The target was a bacterial DUF1761 domain-containing protein.

Target sequence: MNVKQQFGAALASAVVMMLTAGLWHEVIMAHFYEAETGAKHEGTGLILVSYLILGGLMSYFYRPNRIKTGTILQGLWFGALMGVLWVFPHELAMAGAHSEPLGYVFKNGLWHVVEQGVGGVVISWIYSRGDQVTS

Starting binder: GPAEEAHKKEIKIISKIIKKLLKLTNKLIKASKSPDDKKALKDVKKILKLAEKLAKKGKTYYALIMIIAAIAVYLLFVD

Folding the sequences together gives this model.
Amino acid sequence: MNVKQQFGAALASAVVMMLTAGLWHEVIMAHFYEAETGAKHEGTGLILVSYLILGGLMSYFYRPNRIKTGTILQGLWFGALMGVLWVFPHELAMAGAHSEPLGYVFKNGLWHVVEQGVGGVVISWIYSRGDQVTS
Amino acid sequence: GPAEEAHKKEIKIISKIIKKLLKLTNKLIKASKSPDDKKALKDVKKILKLAEKLAKKGKTYYALIMIIAAIAVYLLFVD
């Protein structure tokens, strides 16, 4: 039971998810929006805050629900489920309200499922290492 | 324009923070009695140097991420 472990897992997962998001947006921007303005660049602070909240909540909820030995697969499943929860209900509702094609919903949703899955792996890895540490 | 001036101020602030964190990290390395803590603090220093390089290139998003990564390494690996 270590507060440093919980905060460390929150921050580490946020870092990994933020890096993944940054690289994804740079790849997409290069392919689809070559002349995009700096508008997304101006939202850097809000993006960082959002991932810190996400990592913090994922670490908080993972902690009491983990198997004591902690498995990478459990972390992956937990993270993927958080990705579904975060994106699909809202995006489906918006697509329904605006009669938008579902292609973007699934593309964006699957991306975030992967992103949060990776975050969950990081969290589970950190908790399992902490659980193995001799006291 | 105004966007460029805001970005320049952002770089300046982030660089200042990194320099303070590097100073603190160097002091912690010198004060550390544990070889494992020294190793971890040297990794913190490497991450902060990467953050400084990224800030100087104007990559402030990634510089801030590296600062957060340095804090995570400290919390997880330094006693």

All structures and binding effects below were predicted by a model, and experiments might show something different.

The first design carried A69I and L76K in the binder's third helix. The starting binder, which served as the template, could not be placed reliably on the target, so neither residue had known partners. The pair was predicted to be deleterious. The placement stayed uncertain, leaving no contacts to explain why.

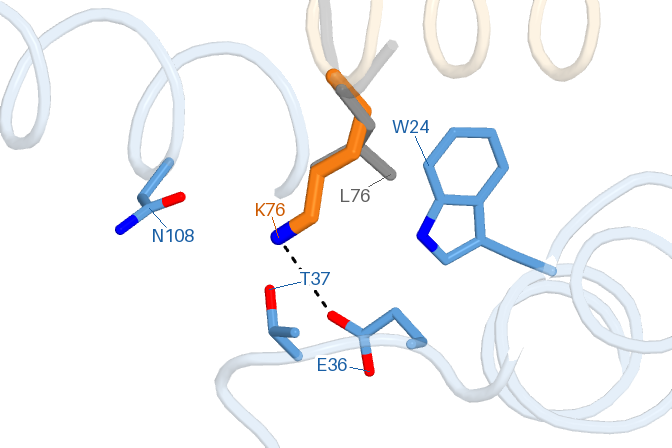
L76K with target W24, E36, T37 and N108, the old binder overlaid on the new pose (old side chain gray, new one orange, target residues blue). The close-ups each come from a single predicted structure, whose polar contacts are dashed; some don't hold up in repeat predictions, and the text doesn't count them.

T60H and M66Y put aromatic rings at two other third-helix positions with no assignable contacts. They were predicted to be harmful, and the binding mode remained unresolved.

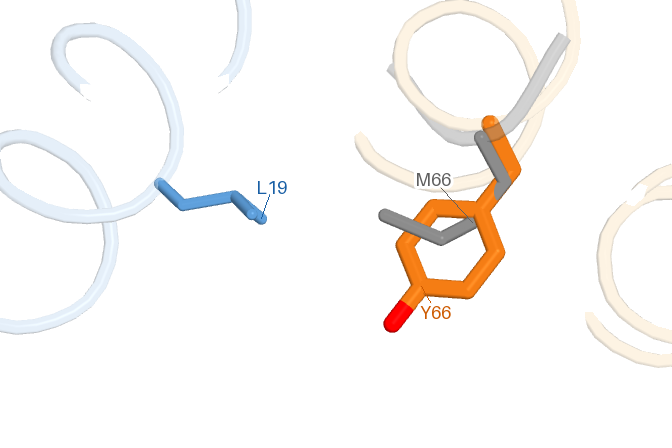
M66Y beside target L19.

I68R and L76T exchanged two hydrophobic residues on that helix for a charged and a polar one. The predicted effect was deleterious, again without a dependable structure to interpret.

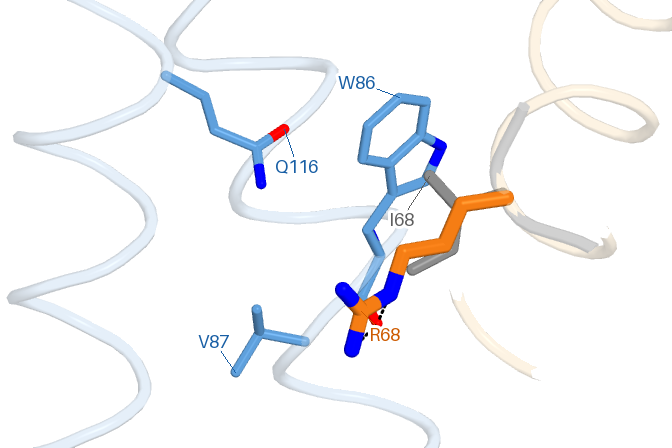
I68R with target W86, V87 and Q116, the old binder overlaid on the new pose.

M66F and L76F kept both sites hydrophobic but made them aromatic. This was predicted to be harmful, and no clear binding mode emerged.

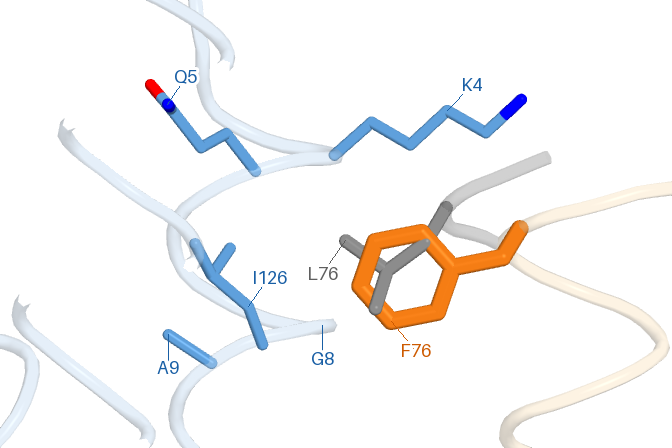
L76F with target K4, Q5, G8, A9 and I126.

A69I was next combined with I71W, adding bulk midway along the third helix. The combination was predicted to be deleterious, and the binder's position was still in doubt.

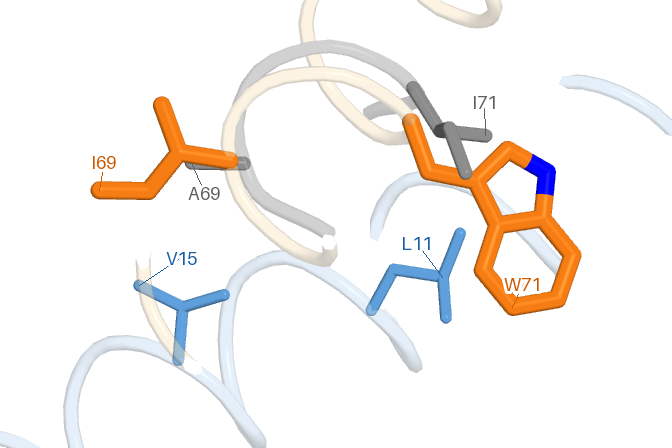
A69I and I71W with target L11 and V15.

Y61A alone removed a phenol ring near the start of that helix. The truncation was predicted to be harmful. This suggested a useful tyrosine, although no trustworthy contacts showed its role.

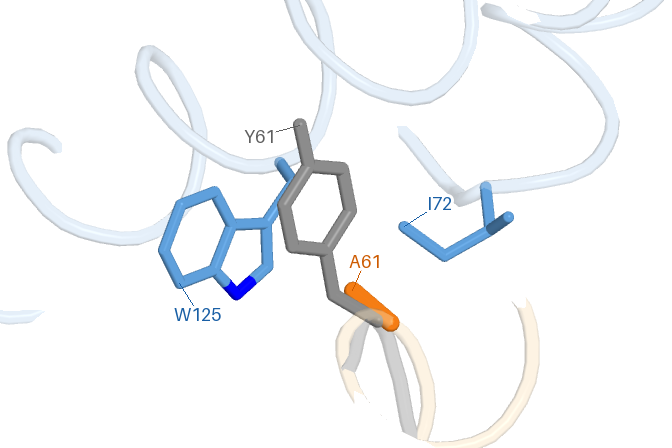
Y61A with target I72 and W125, the old binder overlaid on the new pose.

L76K and F77L added a positive charge and removed a ring at the helix's far end. Together they were predicted to be deleterious, with the complex too uncertain to offer a reason.

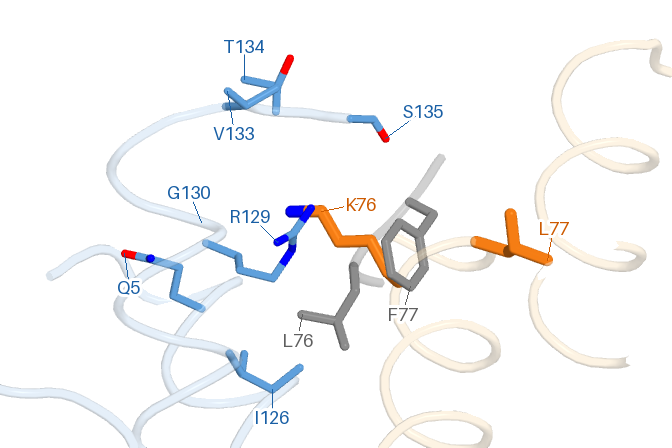
L76K and F77L with target residues including Q5, I126 and R129.

L64A and F77D shortened one third-helix side chain and made another acidic; neither had defined partners beforehand. The design was predicted to be beneficial and became the template. The binder now had a credible placement, with A64 grazing target L48 and D77 forming a salt bridge to target R129. The charge pair may have anchored the helix, or the smaller alanine may have let it sit closer, but neither mutation was tested alone.

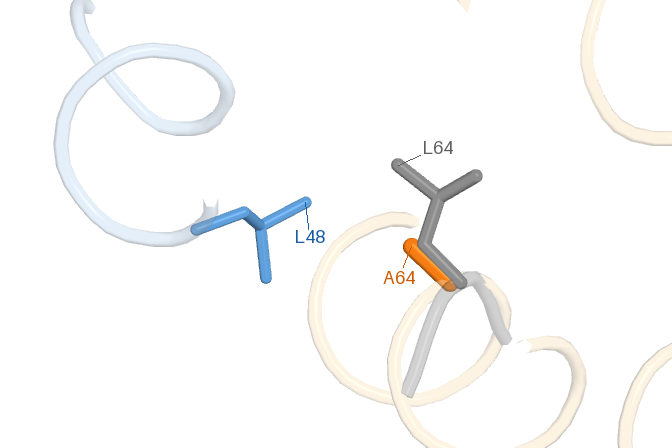
L64A beside target L48.

Y61H replaced a tyrosine that, in the new template, hydrogen-bonded to the backbone of target M18 and lay against target M18, T44 and I47. It was predicted to be strongly deleterious. The binder lost its defined placement, probably because the shorter, more polar histidine could not supply both the reach and the packing.

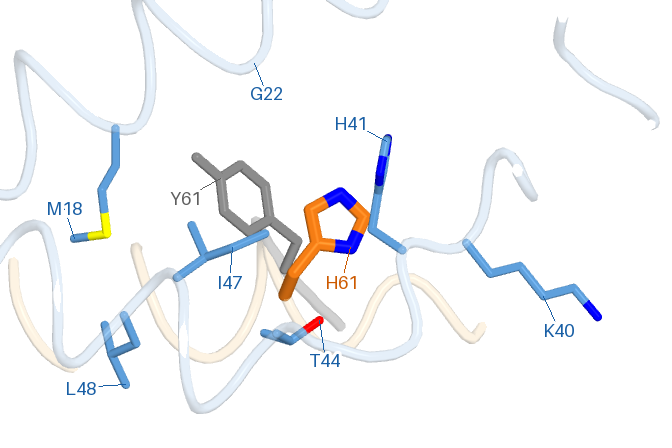
Y61H with target residues including M18, G22, T44 and I47.

L76M altered a leucine resting against target G8 and I126. The swap was predicted to be harmful, and the placement became unreliable. Branched leucine may have fitted the surface over the target's glycine better than flexible methionine did.

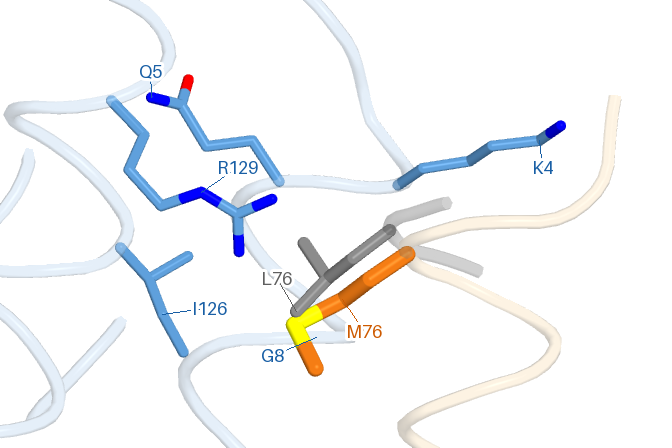
L76M with target K4, Q5, G8, I126 and R129.

The next design paired H7Y, at a first-helix site without persistent target contact, with M66L, where methionine touched target L19. The result was predicted to be neutral, and the template was kept. Y7 met H41 in a target loop, while L66 had no stable partner and binder Y61 lost target T44. Gains and losses may have cancelled.

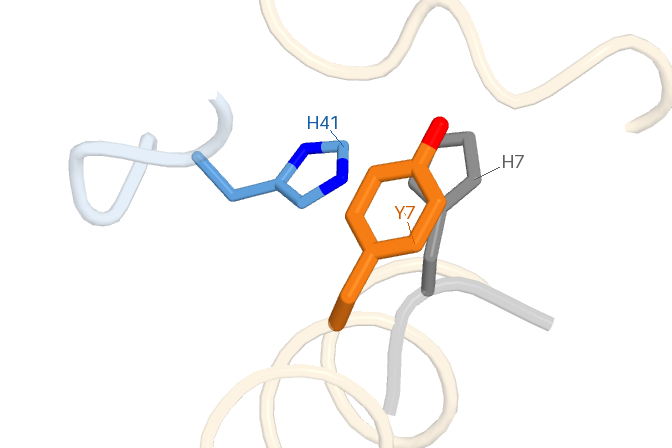
H7Y beside target H41.

Y62H and A72W changed two third-helix contacts. Y62 had leaned on target L19 and E26 and hydrogen-bonded to E26 and the G22 backbone, while A72 had touched target L11. The pair was predicted to be very harmful, and no reliable complex remained. Tryptophan may have been too large for the alanine's space, or histidine too short to replace the tyrosine.

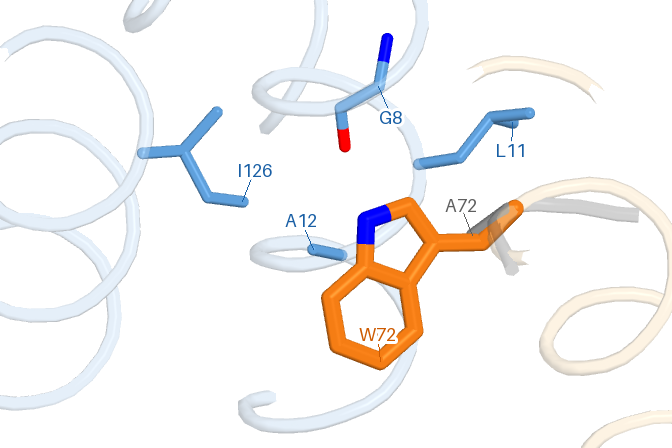
A72W with target G8, L11, A12 and I126.

I65T put a smaller, hydroxyl-bearing residue where a third-helix isoleucine contacted target V15, M18 and L19. It was predicted to be strongly beneficial and was carried into the template. T65 retained V15 and L19 but not M18, and binder Y61 lost contact with target T44. These losses did not explain the gain, though isoleucine may have crowded this hydrophobic patch.

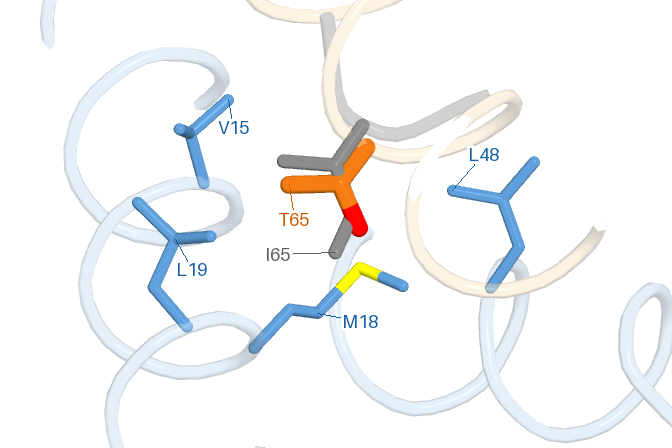
I65T with target V15, M18, L19 and L48.

T65V replaced that threonine's hydroxyl with a methyl beside target V15 and L19, and L75F enlarged a leucine touching target F7. The design was predicted to be strongly deleterious. V65 added target M18 to its partners, F75 stayed against F7, and binder H7 gained a hydrogen bond to target H41, so the contacts gave no evident cause. A preference for the hydroxyl would fit both isoleucine and valine faring worse than threonine, but L75F could also have been responsible here.

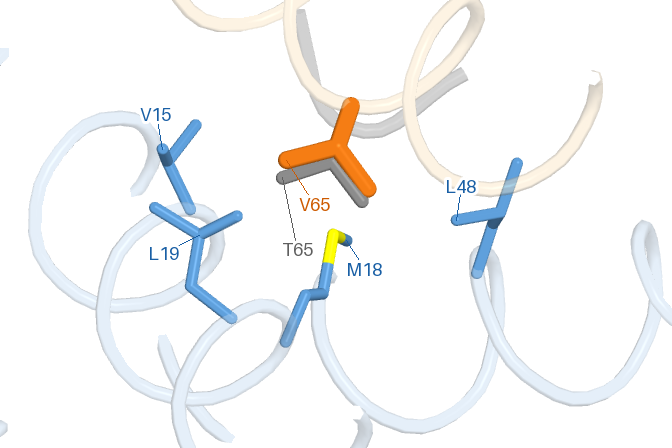
T65V with target V15, M18, L19 and L48.

I68V trimmed an isoleucine nestled among target L11, V15 and L48, while A72R put a long, charged side chain where alanine met target L11. Together they were predicted to be very harmful, and the binder could no longer be placed reliably. Arginine probably suited this nonpolar surface poorly, although reduced packing by valine could also have contributed.

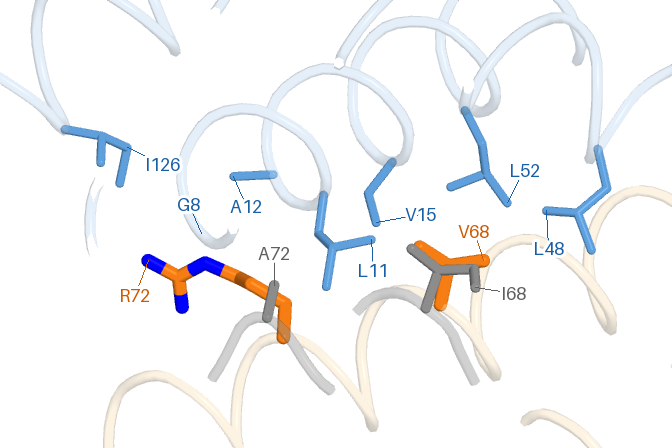
I68V and A72R with target residues including L11, V15, L48 and L52.

T60I changed a threonine early in the third helix that only brushed target T44. The mutation was predicted to be harmful. I60 made fuller contact with T44, but binder E10 lost its hydrogen bonds to that residue's side chain and backbone. The larger nonpolar group probably displaced a more valuable polar interaction.

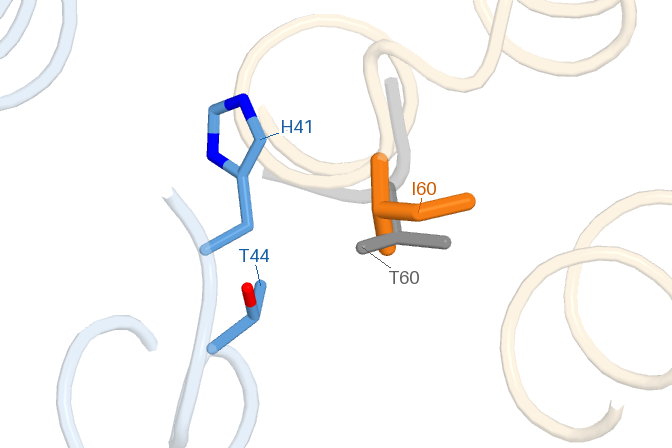
T60I with target H41 and T44.

E10V and D79N removed two negative charges. In the template, first-helix E10 hydrogen-bonded to target T44, and D79 at the binder's tail lightly touched target K4. The predicted effect was deleterious. V10 merely grazed target H41, while N79 kept the faint K4 contact. Losing the hydrogen bonds seemed the likelier cause, though the mutations were not separated.

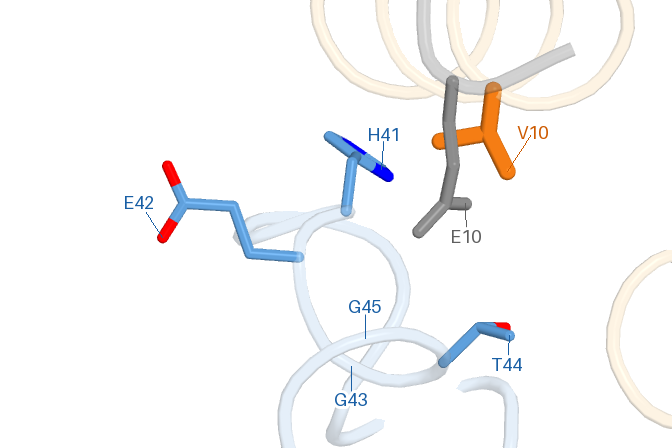
E10V with target H41, E42, G43, T44 and G45.

S15A changed a first-helix serine with no lasting target contact, and Y62W enlarged the ring that lay on target L19, G22 and E26 and hydrogen-bonded to the latter two. The pair was predicted to be helpful and entered the template. W62 kept that packing and the E26 hydrogen bond, while binder Y61 took over bonding to the G22 backbone. Binder E10 gained a hydrogen bond to target H41, T60 settled against target T44, and M66 left target L19. A15 still had no partner, so the broader ring may have reseated the helix, although alanine could also have stabilized the binder's fold.

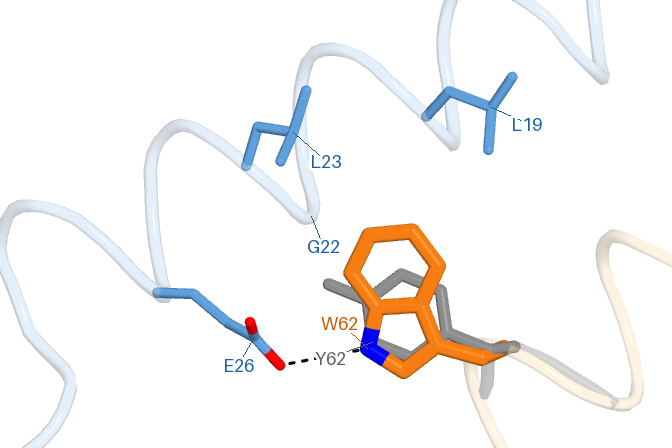
Y62W with target L19, G22, L23 and E26.

That design, carrying S15A, Y62W, L64A, I65T and F77D, was the best overall. Its mutations together were predicted to be strongly beneficial relative to the start, and its interface was modelled with confidence.

Final binder: GPAEEAHKKEIKIIAKIIKKLLKLTNKLIKASKSPDDKKALKDVKKILKLAEKLAKKGKTYWAATMIIAAIAVYLLDVD

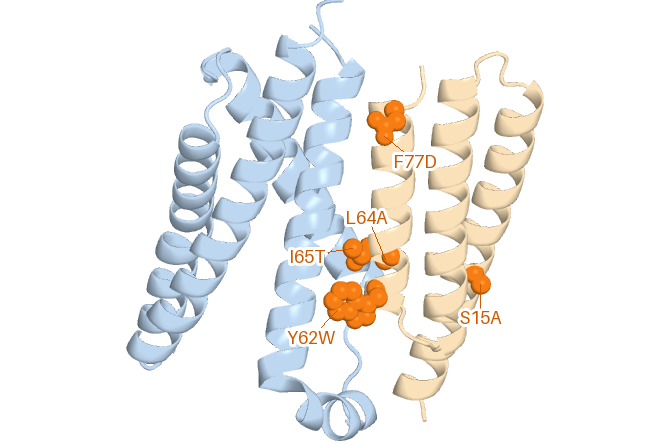
The final complex, with the target pale blue, the binder pale orange and the mutated side chains as orange spheres.

The predictions favored a binder whose third helix laid a mostly nonpolar face along the target's helices, with polar anchors at both ends. At one end, they preferred large, hydrogen-bonding aromatics at binder positions 61 and 62, against target M18, L19, G22 and E26, while binder E10 and T60 bonded to target T44. In the middle, threonine was preferred at 65, with binder I68, A69, I71 and A72 covering target L11 and V15. At the other end, leucines at 75 and 76 lay over target G8, and aspartate at 77, introduced together with alanine at 64, paired with target R129. The predictions disfavored shrinking Y61, replacing L76 and making T60 hydrophobic. Designs that removed the acid at 10 or put a large residue at 72 were also disfavored, although each carried a second mutation.